# Shaping a nanobody against a Streptomyces SRCR domain-containing protein

The target came from an SRCR domain-containing protein of an unclassified Streptomyces: MTESLPADVADVLAAVLNTDSPVHAALRRQVPHLSVRARCTCGCGTAYFELDTAEVAPAPADPGTVVAAEAQLVTEAGECPGKVLAFMEGGYLSWLEVCSWSDDIEVTLAAARHWIQPRS

The starting binder was a 125-residue nanobody: QVQLVETGGGLVQTGGSLRLSCKASGRTSLIRAIGWFRQAPGKERDFVAKIFWYTGHTTYADSVKGRFTISRDNASNMVYLLMNNLKPEDTAVYYCAARVHPGSGSRRSSKYDYWGQGTQVTVSS

Modelled complex:
Amino acid sequence: MTESLPADVADVLAAVLNTDSPVHAALRRQVPHLSVRARCTCGCGTAYFELDTAEVAPAPADPGTVVAAEAQLVTEAGECPGKVLAFMEGGYLSWLEVCSWSDDIEVTLAAARHWIQPRS
Amino acid sequence: QVQLVETGGGLVQTGGSLRLSCKASGRTSLIRAIGWFRQAPGKERDFVAKIFWYTGHTTYADSVKGRFTISRDNASNMVYLLMNNLKPEDTAVYYCAARVHPGSGSRRSSKYDYWGQGTQVTVSS
């Protein structure tokens, strides 16, 4: 699949895969090969990925499901209603999750594009 | 695909303490959050506390905040509910539950996919 990722997915992946680590470098190389195979039905925007593992190398990884990158969300008002998490399995990006713990603030992947704090 | 077993219930006097345990087994990598719920006779199942599996973030019902502490032992796939300063109104069957899907509104029992069988907590006067 060579179609562009949805903007909310692309922006958040770019924001969280932001270090020089060998893991993040390998995962950034995977991004052009990703497609979104599904979203959570709840409307939060959590995206499940598909890619051809023959096209790109895996990241260094422990076995199983690993949180490869994460970012705390901070609203314009300074509230911290959740996190975004990028998961990998077997060294390949597997899904991008919105983890929300607020009852009052709607947390979506689209909103998360604006709530990830830059590290400098 | 996820199995949950509660232990640690029992009879305790007002002001006493109990620690409930929830052992998760099976495909535990699917777990997003573990919640504790309770149901007194004739009442609806009420949210007590939850812990997010990967972040460790915790949330409590107002009625238990400051008295109860939820925690997770990553090495053993155990979740604990430490209940201090127990009151007769805490009497209920306590259930642990696992959410394996992301989503909002995680205080609602309908958002949890797997449930334990429950353990009775009785707080005497």

The site combined a patch of target strands, including Leu85, Phe87, Glu97 and Cys99, with two loops, one bearing Cys40, Cys42 and Cys44, the other Trp101 and Asp103. Residues are numbered sequentially along each chain, without an antibody scheme. All structures and effects on binding described here were computed, and none was measured in a laboratory.

At the start, the binder's CDR1 loop placed Arg32 against target Trp95 and in a salt bridge with Glu97. In CDR2, Phe52, Thr55 and His57 gathered around target Trp101, while Tyr54 rested on target Phe87. In CDR3, Pro102 lay against target Cys40, Thr46 and Glu97, and Arg107 paired with target Asp103.

## The binder loops around target Cys42 and Trp101

The first variant changed serine 29 to aspartate in CDR1, plus glycine 103 to alanine and serine 106 to arginine in CDR3. It was predicted to be a far weaker binder than the starting design. Ser29 had grazed target Thr65, Gly103 had brushed target Cys42, Cys44 and Ser100, and Ser106 had no steady partner. The variant could not be placed reliably on the target, leaving the cause unclear.

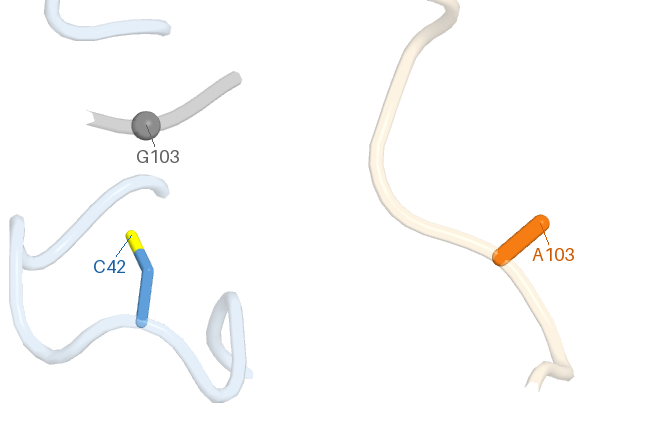
Glycine 103 to alanine near target Cys42, overlaid on the earlier pose, with the old residue gray, the new one orange and the target blue. Each close-up shows one of several predicted models, with close polar atoms joined by dashes; only those that persist from model to model count as bonds in the text.

After changing threonine 55 to valine and glycine 105 to serine, the target was expected to be bound better. Valine replaces threonine's hydroxyl with a methyl, which may suit greasy target Leu85. It kept that contact and traded target Trp101 for Lys83. In CDR3, where Gly105 had made no lasting contact, Ser105 leaned on target Trp101 and formed a backbone-to-backbone hydrogen bond with target Ser100. Either substitution could explain the gain, and this variant became the current lead.

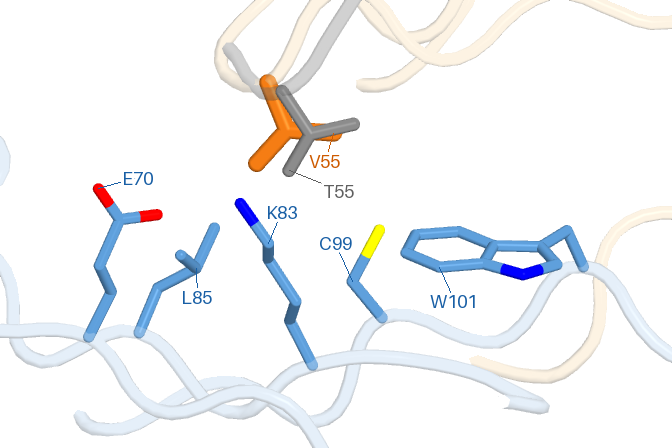
Threonine 55 to valine among target Lys83, Leu85, Cys99 and Trp101.

The short version for glycine 103 to serine with serine 109 to threonine, both in CDR3: worse predicted binding. Ser103 pressed on target Cys42, which glycine had only skimmed, while position 109 stayed out of the interface. The closer contact brought no net benefit, and the pair was dropped.

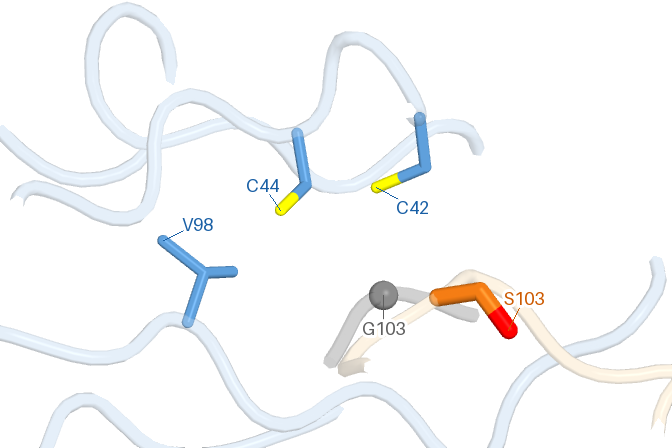
Glycine 103 to serine beside target Cys42, Cys44 and Val98.

The variant combining phenylalanine 52 to valine, arginine 99 to glycine and glycine 103 to serine was modelled as a far stronger binder than the current lead. Phe52 had covered target Cys99, Ser100 and Trp101, whereas the smaller valine kept only Trp101. Binder position 99 had no stable contact before or after, and Ser103 touched the target only lightly.

The new contacts arose elsewhere. Binder Lys50 hydrogen-bonded to the backbone of target Trp101, His101 met target Cys42, and Ser106 hydrogen-bonded to target Asp103, although Ser105 lost its backbone bond. Removing bulk may have let the loops settle differently. All three substitutions were carried forward.

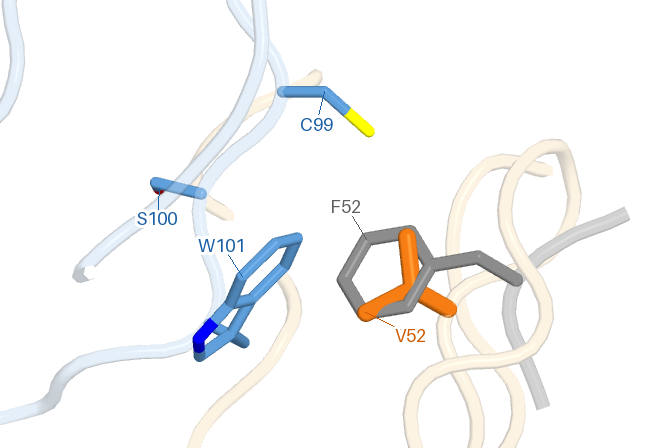
Phenylalanine 52 to valine beside target Cys99, Ser100 and Trp101.

## CDR3 at the cysteine-rich loop

Following histidine 101 to tyrosine, the target was predicted to be bound better than by the current lead. Both rings lay against target Cys40 and Cys42, but the larger tyrosine may have fitted that sulfur-rich surface more snugly. Binder Pro102 also reached target Cys99, and Arg108 gained a salt bridge to target Asp103 as Arg107 stopped packing there. Tyr101 joined the lead.

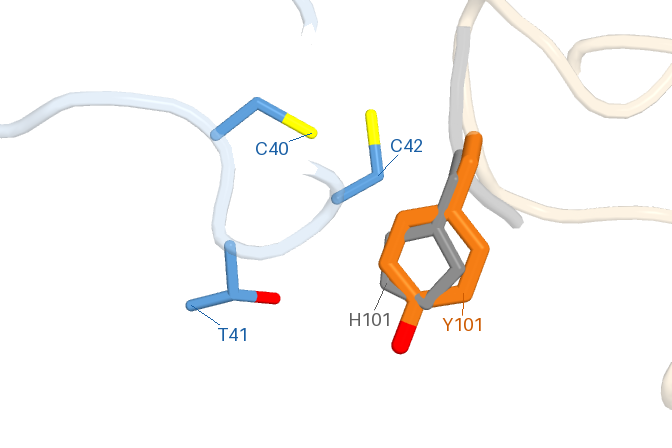
Histidine 101 to tyrosine against target Cys40, Thr41 and Cys42.

For tyrosine 101 to histidine, proline 102 to histidine and serine 103 to valine, the forecast was far worse binding. No dependable pose emerged. Besides undoing the previous gain, the variant removed a proline that had nestled among target Cys40, Cys44, Thr46, Glu97 and Cys99 and shared a backbone hydrogen bond with target Ser100. A larger, polar histidine might fit poorly there, though its effect was not isolated.

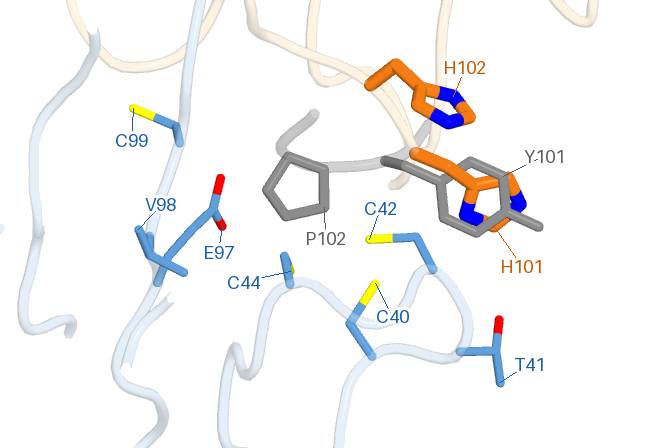
Proline 102 to histidine and tyrosine 101 to histidine, overlaid on the earlier pose near target Cys40, Cys42, Cys44 and Glu97.

## Across the target's strands

The tyrosine 54 to leucine variant was computed to be a weaker binder than the current lead. Leucine kept the CDR2 contact with target Phe87 and added Leu85, and binder Lys50 gained a salt bridge to target Asp103. However, Pro102 lost its hold on target Cys99 and Ser100, and Ser105 left target Trp101. The aromatic ring may have helped seat the whole binder in a way that suited CDR3.

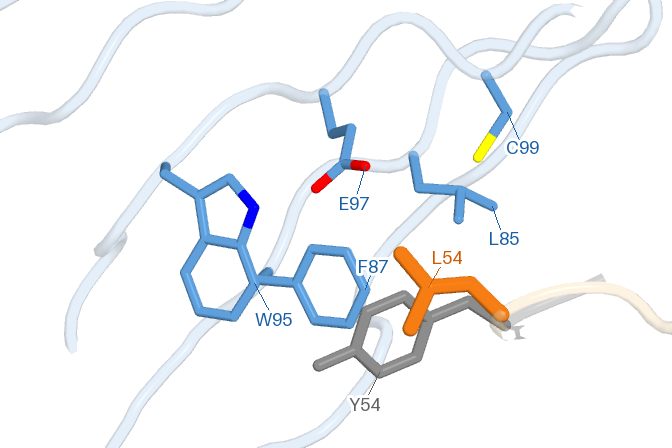
Tyrosine 54 to leucine near target Leu85, Phe87 and Trp95.

With serine 105 changed to methionine, the target was expected to be bound far less well. The long side chain lay on target Cys99 and Ser100 instead of Trp101, and binder Pro102 lost target Cys40 and Cys99. Methionine appeared to make room for itself at the proline's expense.

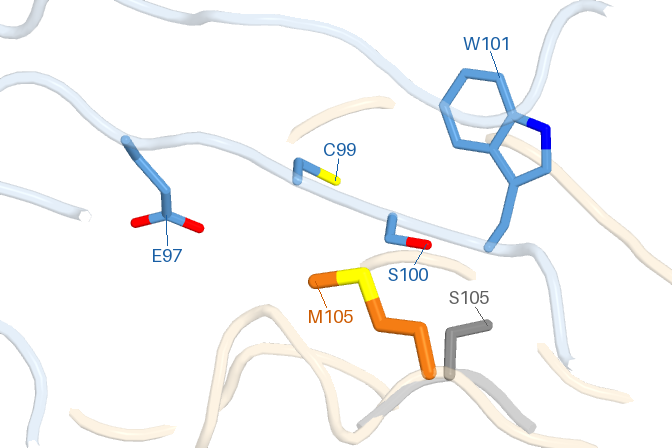
Serine 105 to methionine near target Glu97, Cys99, Ser100 and Trp101.

The prediction for arginine 32 to tyrosine with arginine 108 to valine: much worse binding. Arg32 had formed a salt bridge with target Glu97, while Arg108 had held both the side chain and backbone of target Asp103. Neutral replacements could not pair with either negative charge, a plausible reason why no convincing complex was found.

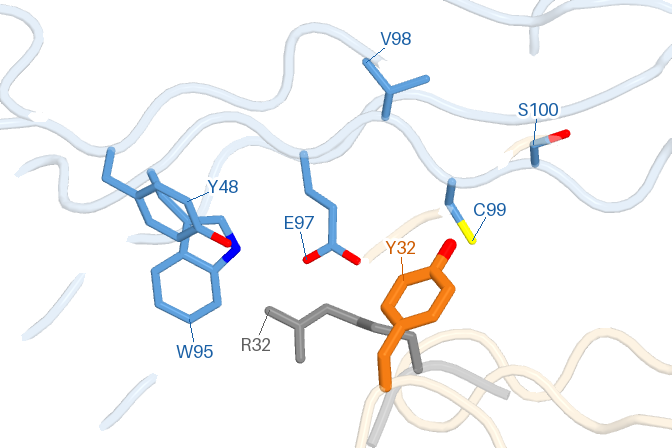
Arginine 32 to tyrosine near target Tyr48, Trp95 and Glu97.

## Along the target loop from Trp101 to Asp103

The serine 106 to alanine variant was a far weaker binder than the current lead in the predictions. Removing one hydroxyl erased the hydrogen bond to target Asp103 and left only a glancing contact. Binder Lys50 also lost its bond to target Trp101, and Pro102 slipped from target Cys40 and Cys99, suggesting that this small polar link steadied a much wider area.

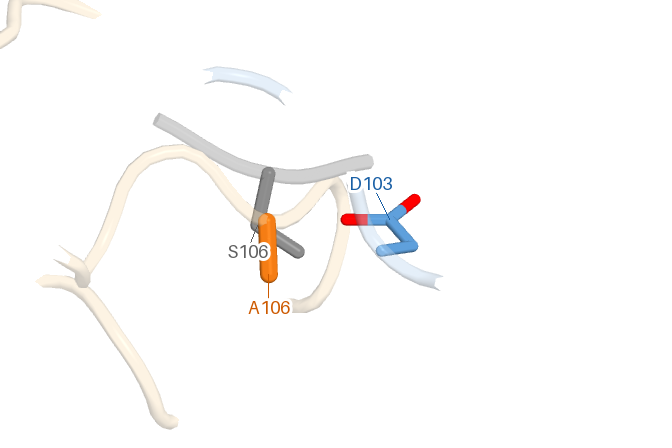
Serine 106 to alanine opposite target Asp103.

Following valine 52 to methionine and serine 105 to arginine, modelled binding fell far below that of the current lead. Both original residues had rested on target Trp101. Methionine merely brushed target Cys99 and Ser100, and arginine moved to target Ser102. Hydrogen bonds from binder Lys50, Ser106 and Arg107 disappeared, as though the longer side chains had pushed the target loop away.

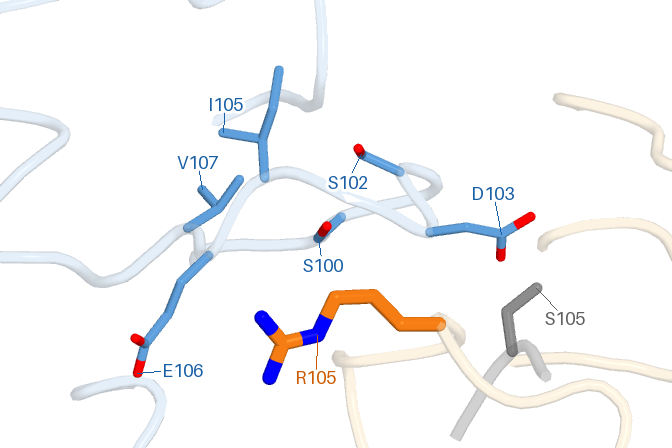
Serine 105 to arginine near target Ser100, Ser102 and Asp103, with the old binder overlaid on the new pose.

The short version for proline 102 to asparagine, serine 105 to methionine and serine 106 to valine: far worse predicted binding. There was no trustworthy pose to inspect. The variant gave up the compact proline ring and the hydroxyl that bonded to target Asp103, and it included a methionine that had already fared badly alone.

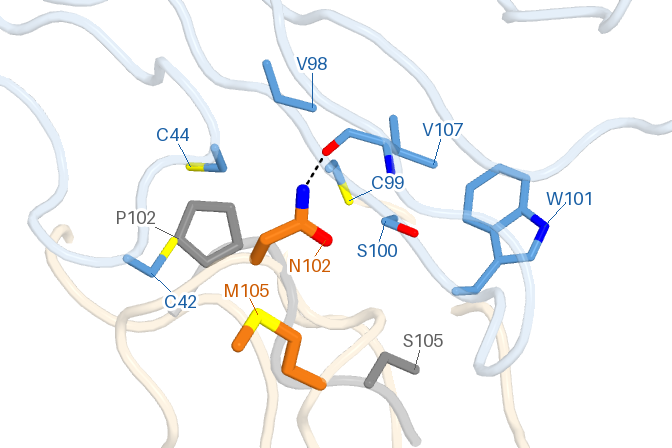
Proline 102 to asparagine and serine 105 to methionine near target Cys44, Cys99, Ser100 and Trp101.

The variant with serine 105 to arginine, serine 110 to glutamate and tyrosine 112 to tryptophan was predicted to bind much more weakly than the current lead. Its placement was uncertain. Of these CDR3 residues, only Ser105 had steadily touched the target, at Trp101. Crowding there was plausible, but the other substitutions could have altered the binder loop's shape.

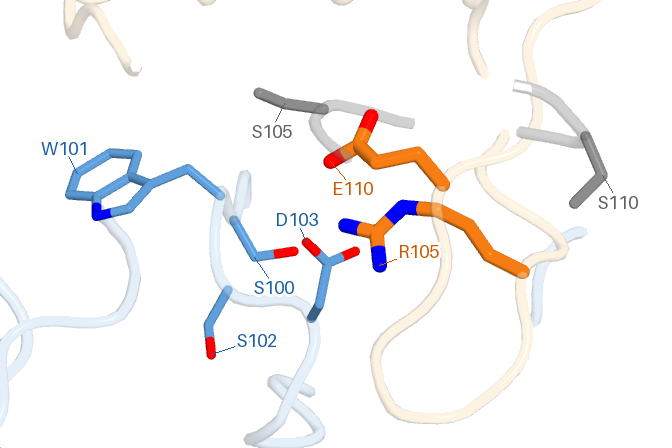
Serine 105 to arginine and serine 110 to glutamate, overlaid on the earlier pose near target Ser100 through Asp103.

After histidine 57 to tryptophan and serine 105 to leucine, the target was expected to be bound far worse. His57 had both packed against and hydrogen-bonded to target Trp101, which Ser105 also touched. Enlarging both neighbors may have left too little space for that ring, though no reliable pose was available to confirm it.

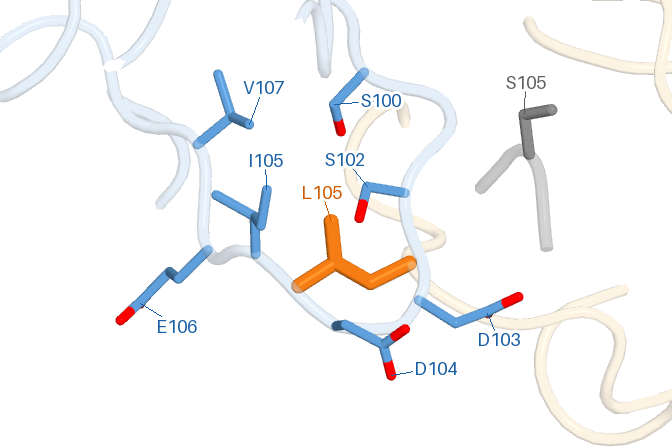
Serine 105 to leucine, overlaid on the earlier pose near target Ser100, Ser102 and Asp103.

For valine 52 to phenylalanine, the computed verdict was far worse binding. Valine had sat against target Trp101, and restoring the original ring left the binder without a well-defined position. Phenylalanine had been accommodated in the starting design, so the rearranged interface seemed to have come to depend on a smaller residue.

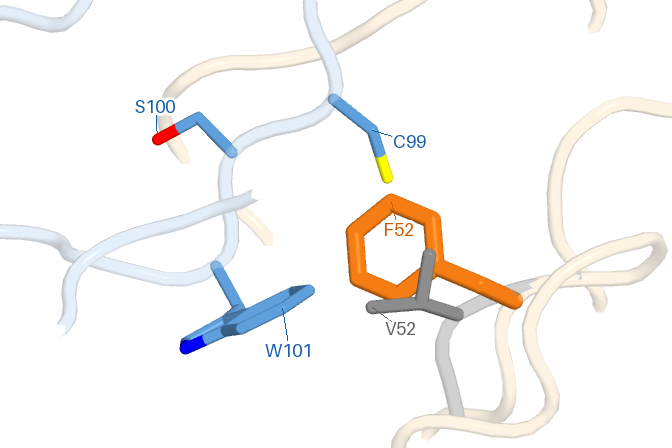
Valine 52 to phenylalanine beside target Cys99, Ser100 and Trp101.

## What this target wants from a binder

The best design was the lead established by histidine 101 to tyrosine, which also carried Val52, Val55, Gly99, Ser103 and Ser105. It was predicted to bind far better than the starting nanobody.

Its sequence was: QVQLVETGGGLVQTGGSLRLSCKASGRTSLIRAIGWFRQAPGKERDFVAKIVWYVGHTTYADSVKGRFTISRDNASNMVYLLMNNLKPEDTAVYYCAAGVYPSSSSRRSSKYDYWGQGTQVTVSS

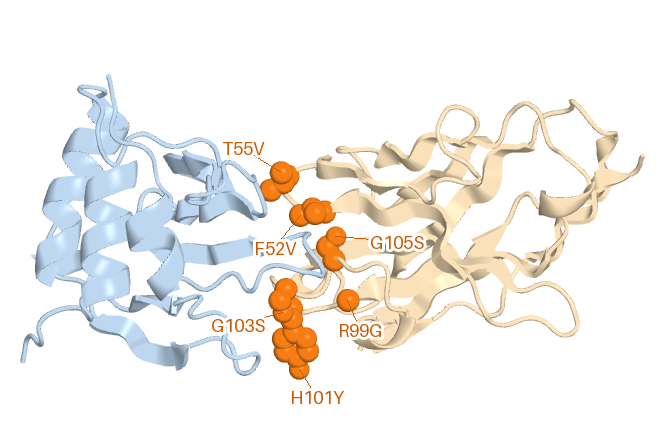
The final complex, with the target pale blue, the binder pale orange and the side chains changed from the start shown as orange spheres.

The predictions favor compact binder residues around target Trp101, namely valine at 52 and serine at 105, with hydrogen bonds from Lys50 and His57. At the target's cysteine-rich loop, they favor binder Tyr101 beside a well-seated Pro102, although proline was only replaced in combinations. On the strands, they prefer aromatic Tyr54 to leucine against target Phe87, and they accommodate Val55 against target Leu85.

The favored design also gives the target's acids polar partners: Arg32 for target Glu97, and the Ser106 hydroxyl, Arg107 backbone and Arg108 charge for target Asp103. The predictions argue against removing that hydroxyl, neutralizing Arg32 and Arg108 together, or placing bulky side chains at binder positions 52 and 105. They also discourage gaining a local contact if it loosens the hold of binder Pro102.